Q: Which surface of the target does the binder cover? The target is a DUF952 domain-containing protein from Rhodobacterales: MEIYKILRADEWSALRSQKETSGAPIDVSDGFIHFSTAAQARETAAKHFAGADGLYLAALDSDALGDALKWEVSRGDALFPHLYGPLRLSDILWCQPLPLGADGTHTFPIGFS

The starting design is an 83-residue minibinder: SEGERRARVEAAKRKLEKVLRRHAEKFFKAAREEGIPLDELKRAFLPLGRAIAEVNAPDDPGAQEEIVELAERVFDEAARAEQ

Computed backbone of the complex, before any changes:
Amino acid sequence: MEIYKILRADEWSALRSQKETSGAPIDVSDGFIHFSTAAQARETAAKHFAGADGLYLAALDSDALGDALKWEVSRGDALFPHLYGPLRLSDILWCQPLPLGADGTHTFPIGFS
Amino acid sequence: SEGERRARVEAAKRKLEKVLRRHAEKFFKAAREEGIPLDELKRAFLPLGRAIAEVNAPDDPGAQEEIVELAERVFDEAARAEQ
């Protein structure tokens, strides 16, 4: 299934150059990388990235991440995908800008659920 | 070796064709529901194909162009199936 990570511009730039990352500061602090389903990604953008420019949306195949990917209960008693290990550039299916629209909300790709 | 590189590129393209077809299906479903013109849809799909190419073959411009060509072929085939 596709899962998603919202990246700031400097985080995406670092991942491209270093070929892997331990994640955003919160991911490093928590000891695992936070991902989202499509619906959770929209919620994350609204709650944690409101008004932010320079965002990117990365898509991954959760099945390709193996046993390091665990689905764990988090906010709202929903299961969230957590990666116990590095995110590698080779794990990403695609990464596109996640632009801020005129209404202050982010514009997700055509056909994004 | 070049033989190993070629094998990796071909395996990646087979995997990525499945990814591209899933996204094409989502694009055409959205186009039917929202009335998105075909030319606008293609203008959005080809950058997705390039984004896929860049992350899956970051240091191989030849492989990137092969993946972009695959994305265009997948889109065009899906567009014909909609007609």

A: Its first two helices cover the target's strand residues Glu2, Leu93, Trp94 and Gln96, plus Ile92 and Ile110 in loops and Trp12 in a helix. All structures and outcomes here are computed, with no experimental check.

Q: Binder Lys26, in helix 1, grazes target Glu2, Tyr4 and Gly111; binder Leu48, in helix 2, rests on target Trp94 and Gln96. What affinity change is expected from Lys26→Gln with Leu48→Met?

A: A large decrease. No reliable binding pose emerges, and neither substitution can be blamed alone.

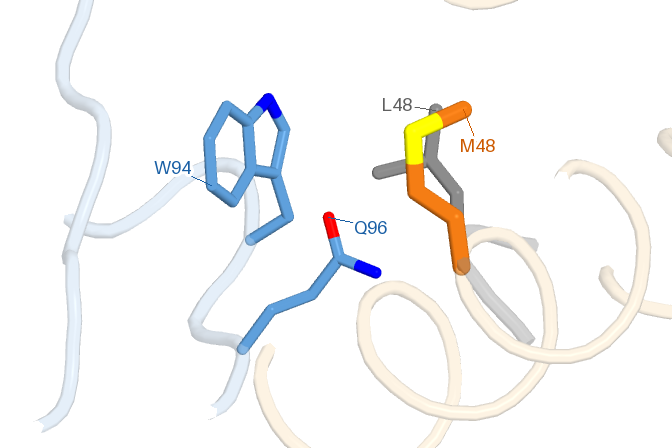
Leu48→Met is overlaid on the earlier pose, old side chain gray, new orange, and target Trp94 and Gln96 blue. In every panel, a dashed line is a polar contact in that particular model; a bond that most other predictions lack is treated as absent in the text.

Q: In helix 1, Phe27 leans on target Ile110, while Ala30 skims Ile110 and Gly111. Does Phe27→Tyr with Ala30→Asn reduce affinity?

A: Yes, predicted affinity falls sharply, leaving placement uncertain. Polar groups may suit this greasy patch poorly.

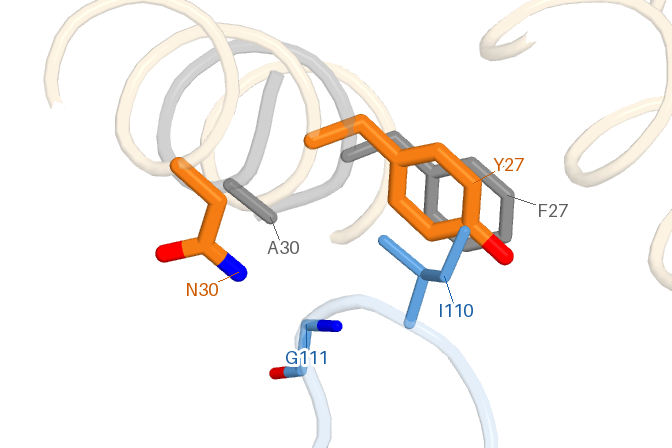
Phe27→Tyr and Ala30→Asn appear with target Ile110 and Gly111.

Q: Helix 2's Leu41 also meets target Ile110, and the binder's loop residue Asp59 brushes target Lys19. If built, would Leu41→Lys with Asp59→Tyr outbind the start?

A: Probably not; it is predicted to fall short. Tyr59 hydrogen-bonds to target Lys19, but Lys41 leaves Ile110 and binder Leu48 leaves Gln96. Lost packing probably outweighs the new bond.

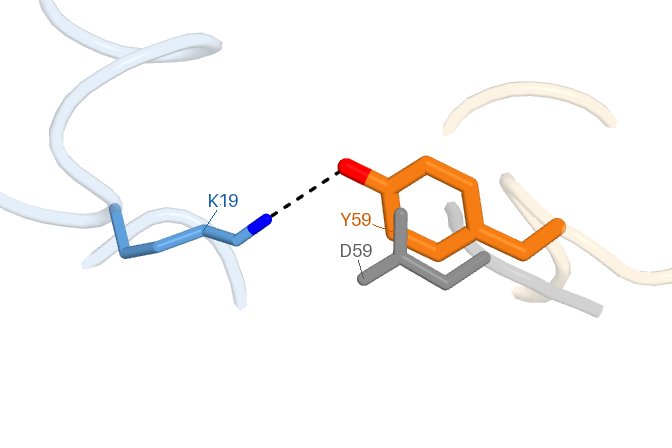
Asp59→Tyr appears with target Lys19.

Q: Helix 2's Ala44 sits against target Ile110. What is expected from Ala44→Pro with Leu48→Met, over target Trp94 and Gln96?

A: A large affinity loss, with no dependable pose. Proline may distort the helix, though its effect isn't isolated.

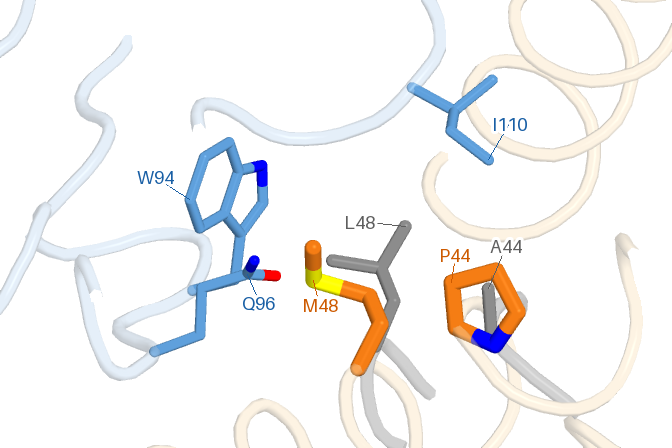
Ala44→Pro and Leu48→Met appear with target Trp94, Gln96 and Ile110.

Q: Helix 2's Asn56 hydrogen-bonds to the backbone of target Leu93. Does Asn56→His, with Ala30→Leu beside target Ile110, weaken binding?

A: Yes, modelled affinity drops steeply. His56 bonds to the target backbone at Ile92 and Leu93. Leu30 reaches Ile110, but binder Leu41 and loop residue Ile36 lose it, perhaps crowded out.

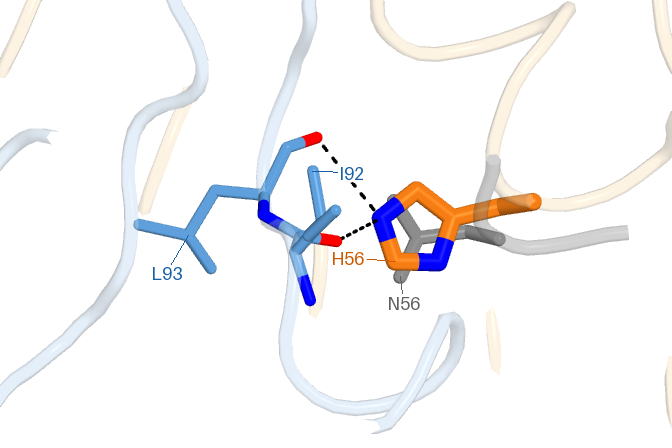
Asn56→His appears with target Ile92 and Leu93.

Q: Helix 1's His23 hydrogen-bonds to target Glu2 and Trp94 and lies against the latter. Helix 2's Ala51 skims target Trp94, Cys95 and Gln96. Would His23→Val with Ala51→Met beat the start?

A: Probably not; it is predicted to fall far short, without a settled pose. Valine cannot make histidine's hydrogen bonds, and methionine may be too bulky.

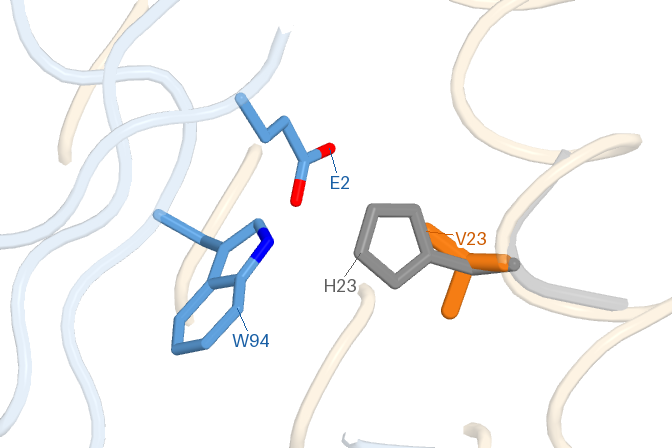
His23→Val is overlaid on the earlier pose with target Glu2 and Trp94.

Q: What affinity change is expected from His23→Gln, at that same Glu2 and Trp94 contact, with Pro47→Asp, where helix 2 grazes target Gln96?

A: An increase, making this the working design. Gln23 keeps only the Glu2 bond, and Asp47 still just grazes Gln96. Contacts don't explain the gain; removing proline might steady the helix.

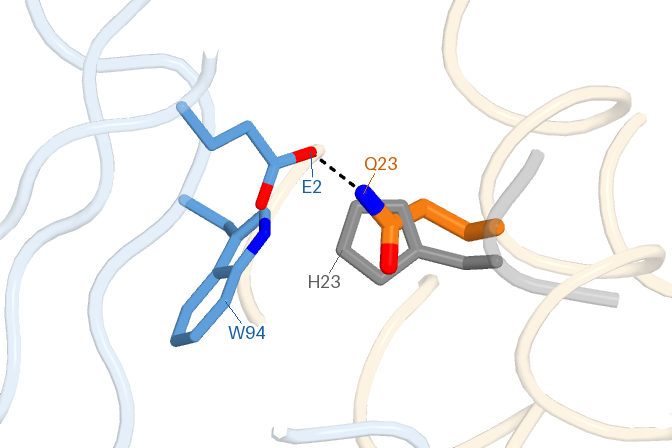
His23→Gln appears with target Glu2 and Trp94.

Q: Does Gln23→His, at the bond to target Glu2, with Phe27→Met, against target Ile110, reduce affinity?

A: No, predicted affinity rises, and both carry forward. His23 bonds to Glu2 and presses against it and Trp94, while Met27 holds Ile110. Restored ring packing may help, although binder Lys26 loses a salt bridge to Glu2.

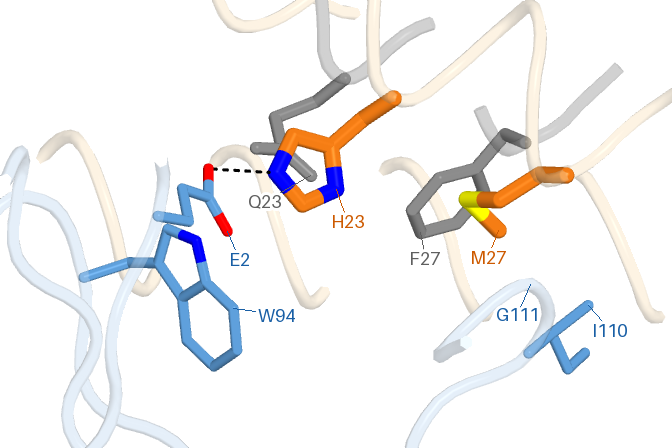
Gln23→His and Phe27→Met appear with target Glu2, Trp94, Ile110 and Gly111.

Q: Binder Ala51 now rests on target Gln96, and Asn56 still bonds to Leu93. Would Ala51→Ile with Asn56→Trp outbind the working design?

A: Probably not; computed binding is far weaker, with no trustworthy pose. The larger side chains may not fit against the strand.

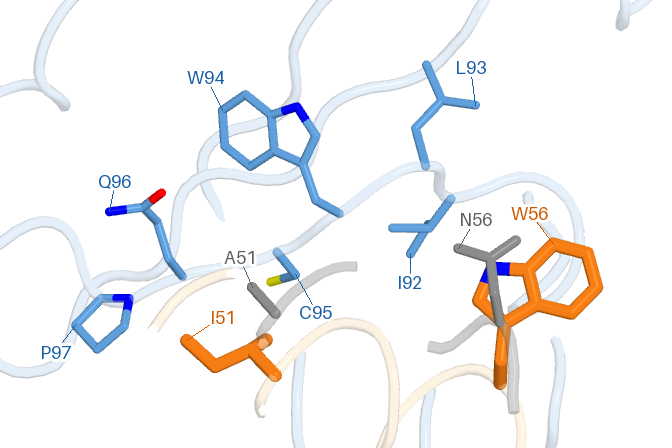
Ala51→Ile and Asn56→Trp appear with target Ile92 through Pro97.

Q: What is expected from Leu48→Met, on target Trp94, with Asn56→Gly, at the Leu93 backbone bond?

A: Lower affinity. Met48 touches Trp94 and Gln96, but Gly56 makes no lasting contact, and binder His23 loses its Glu2 bond and Trp94 packing. Those losses seem to outweigh new contacts elsewhere.

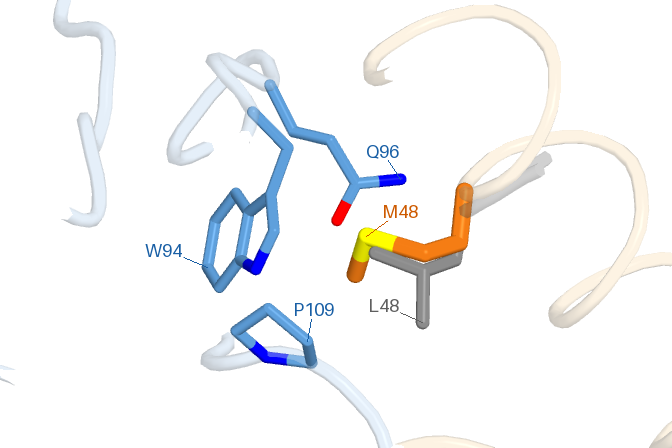
Leu48→Met appears with target Trp94, Gln96 and Pro109.

Q: In helix 1, Lys15 has no consistent target partner, and Lys26 lies against target Gly111. Does Lys15→Ile with Lys26→Asn lower affinity?

A: Yes, greatly, in a prediction that finds no clear pose. Asparagine may reach less well and destabilize the helix.

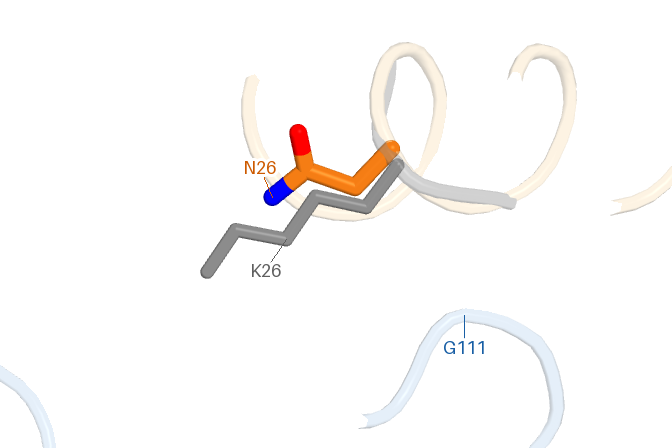
Lys26→Asn is overlaid on the earlier pose with target Gly111.

Q: In helix 2, Ile52 contacts target Trp94, while Ala53 has no stable target contact. If built, would Ile52→Met with Ala53→Gly beat the working design?

A: Most likely, yes; predicted binding improves, and both are kept. Met52 stays on Trp94 and Gly53 gains no partner, so contacts offer no explanation. Flexible methionine might fit the ring better.

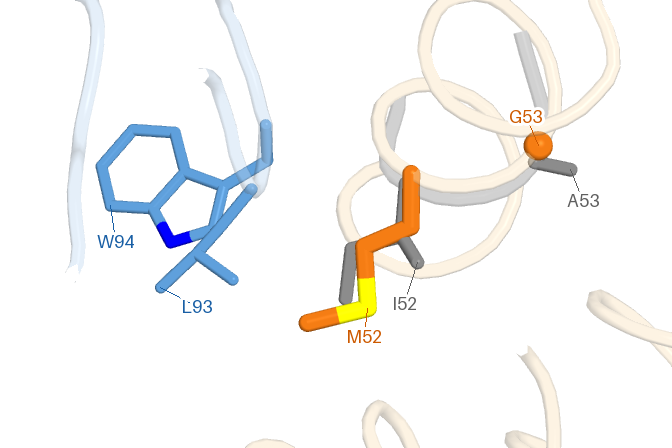
Ile52→Met and Ala53→Gly appear with target Leu93 and Trp94.

Q: Helix 2's Val55 nestles against target Trp12 and Ile92. What affinity change is expected from Val55→Ile with Ala51→Asp, on target Gln96?

A: A large decrease. Asp51 hydrogen-bonds to Gln96 and Ile55 adds target Trp94 and Cys95, but binder His23 loses Glu2. Extra bulk or a partly buried charge may shift the binder.

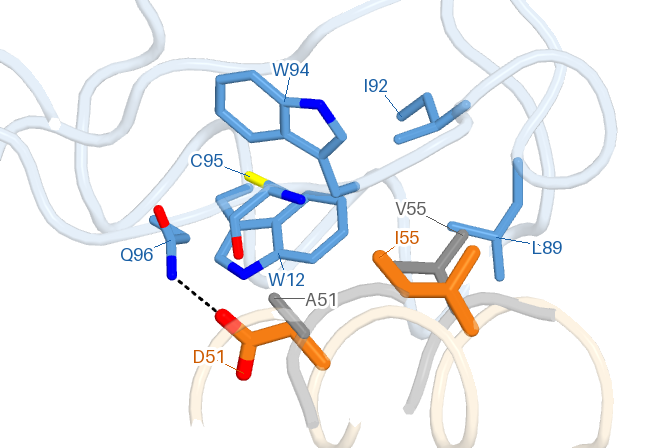
Ala51→Asp and Val55→Ile appear with target Trp12, Ile92, Trp94, Cys95 and Gln96.

Q: Does Val55→Ile, at that same site, reduce affinity when paired with Met27→His, on target Ile110?

A: Yes, modelled affinity falls heavily. Both keep their partners, so contacts don't say why. Histidine may be too polar, or isoleucine too large.

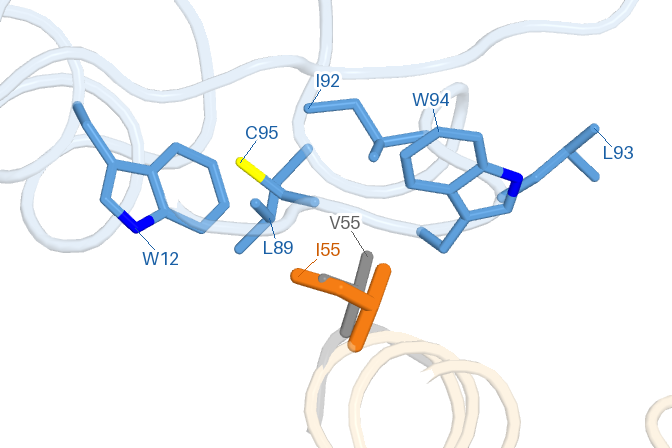
Val55→Ile appears with target residues including Trp12 and Ile92.

Q: Helix 1's Leu16 brushes target Leu93, whose backbone holds binder Asn56. Would Leu16→Lys with Asn56→Arg outbind the working design?

A: Probably not; it is predicted to trail. Lys16 loses contact, while Arg56 touches Leu93 and bonds to the target backbone at Ser90 and Ile92. Binder Val55 gains Trp94 but Met52 loses it, suggesting an unfavorable shift.

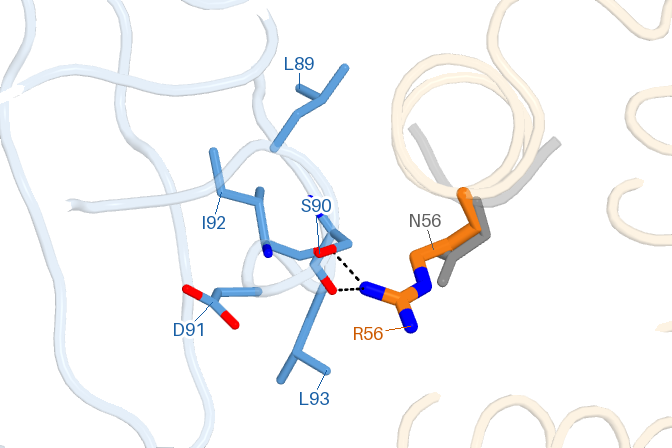
Asn56→Arg appears with target Leu89 through Leu93.

Q: What is expected from Ala30→Gly, at the fringe of target Ile110 and Gly111, with Val55→Ala, on target Trp12 and Ile92?

A: A decrease in affinity. Gly30 loses touch and Ala55 keeps only Ile92, probably leaving that hydrophobic site underfilled.

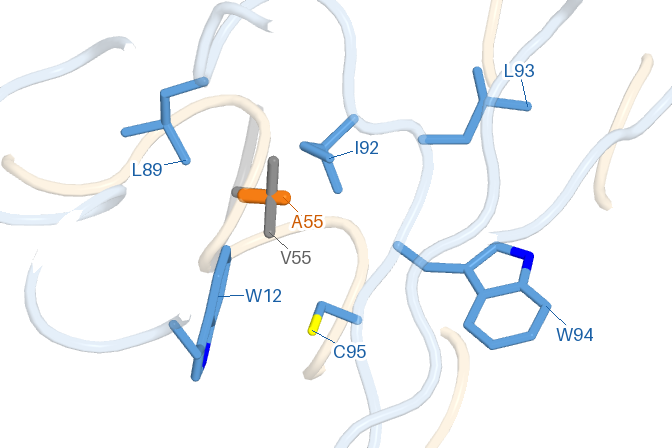
Val55→Ala appears with target residues including Trp12 and Ile92.

Q: Which design is best overall?

A: The one carrying Phe27→Met, Pro47→Asp, Ile52→Met and Ala53→Gly, with His23 restored. It has a confidently modelled interface and is predicted to bind far better than the start: SEGERRARVEAAKRKLEKVLRRHAEKMFKAAREEGIPLDELKRAFLDLGRAMGEVNAPDDPGAQEEIVELAERVFDEAARAEQ

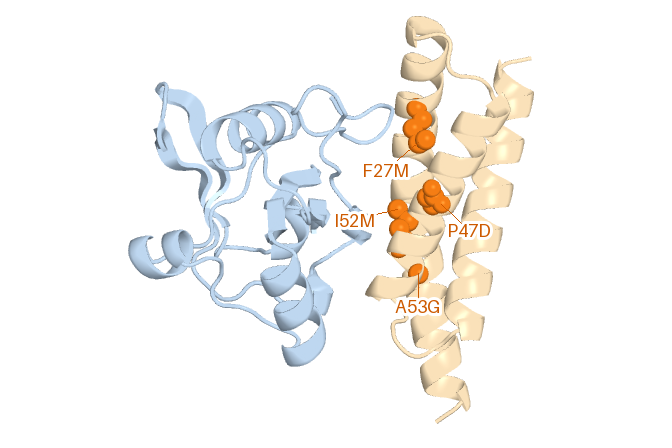
The final complex shows the target pale blue, the binder pale orange and side chains differing from the start as orange spheres.

Q: What does this target want from a binder?

A: The predictions favor hydrophobic packing held by a few hydrogen bonds. Binder Met27, Ile36 and Leu41 cover target Ile110; Leu48 and Met52 cover target Trp94; and medium-sized Val55 meets target Trp12 and Ile92. Binder His23 bonds to target Glu2 and Trp94, and Asn56 to the Leu93 backbone. Binder Val19, Lys26 and Ala51 rest on target Leu93, Gly111 and Gln96, respectively.

Because substitutions come in pairs, individual effects remain inferences. Still, the predictions favor keeping binder Lys26, Leu48, Val55 and Asn56 and the small Ala30 and Ala51, while avoiding proline in helix 2 and polar side chains against target Ile110.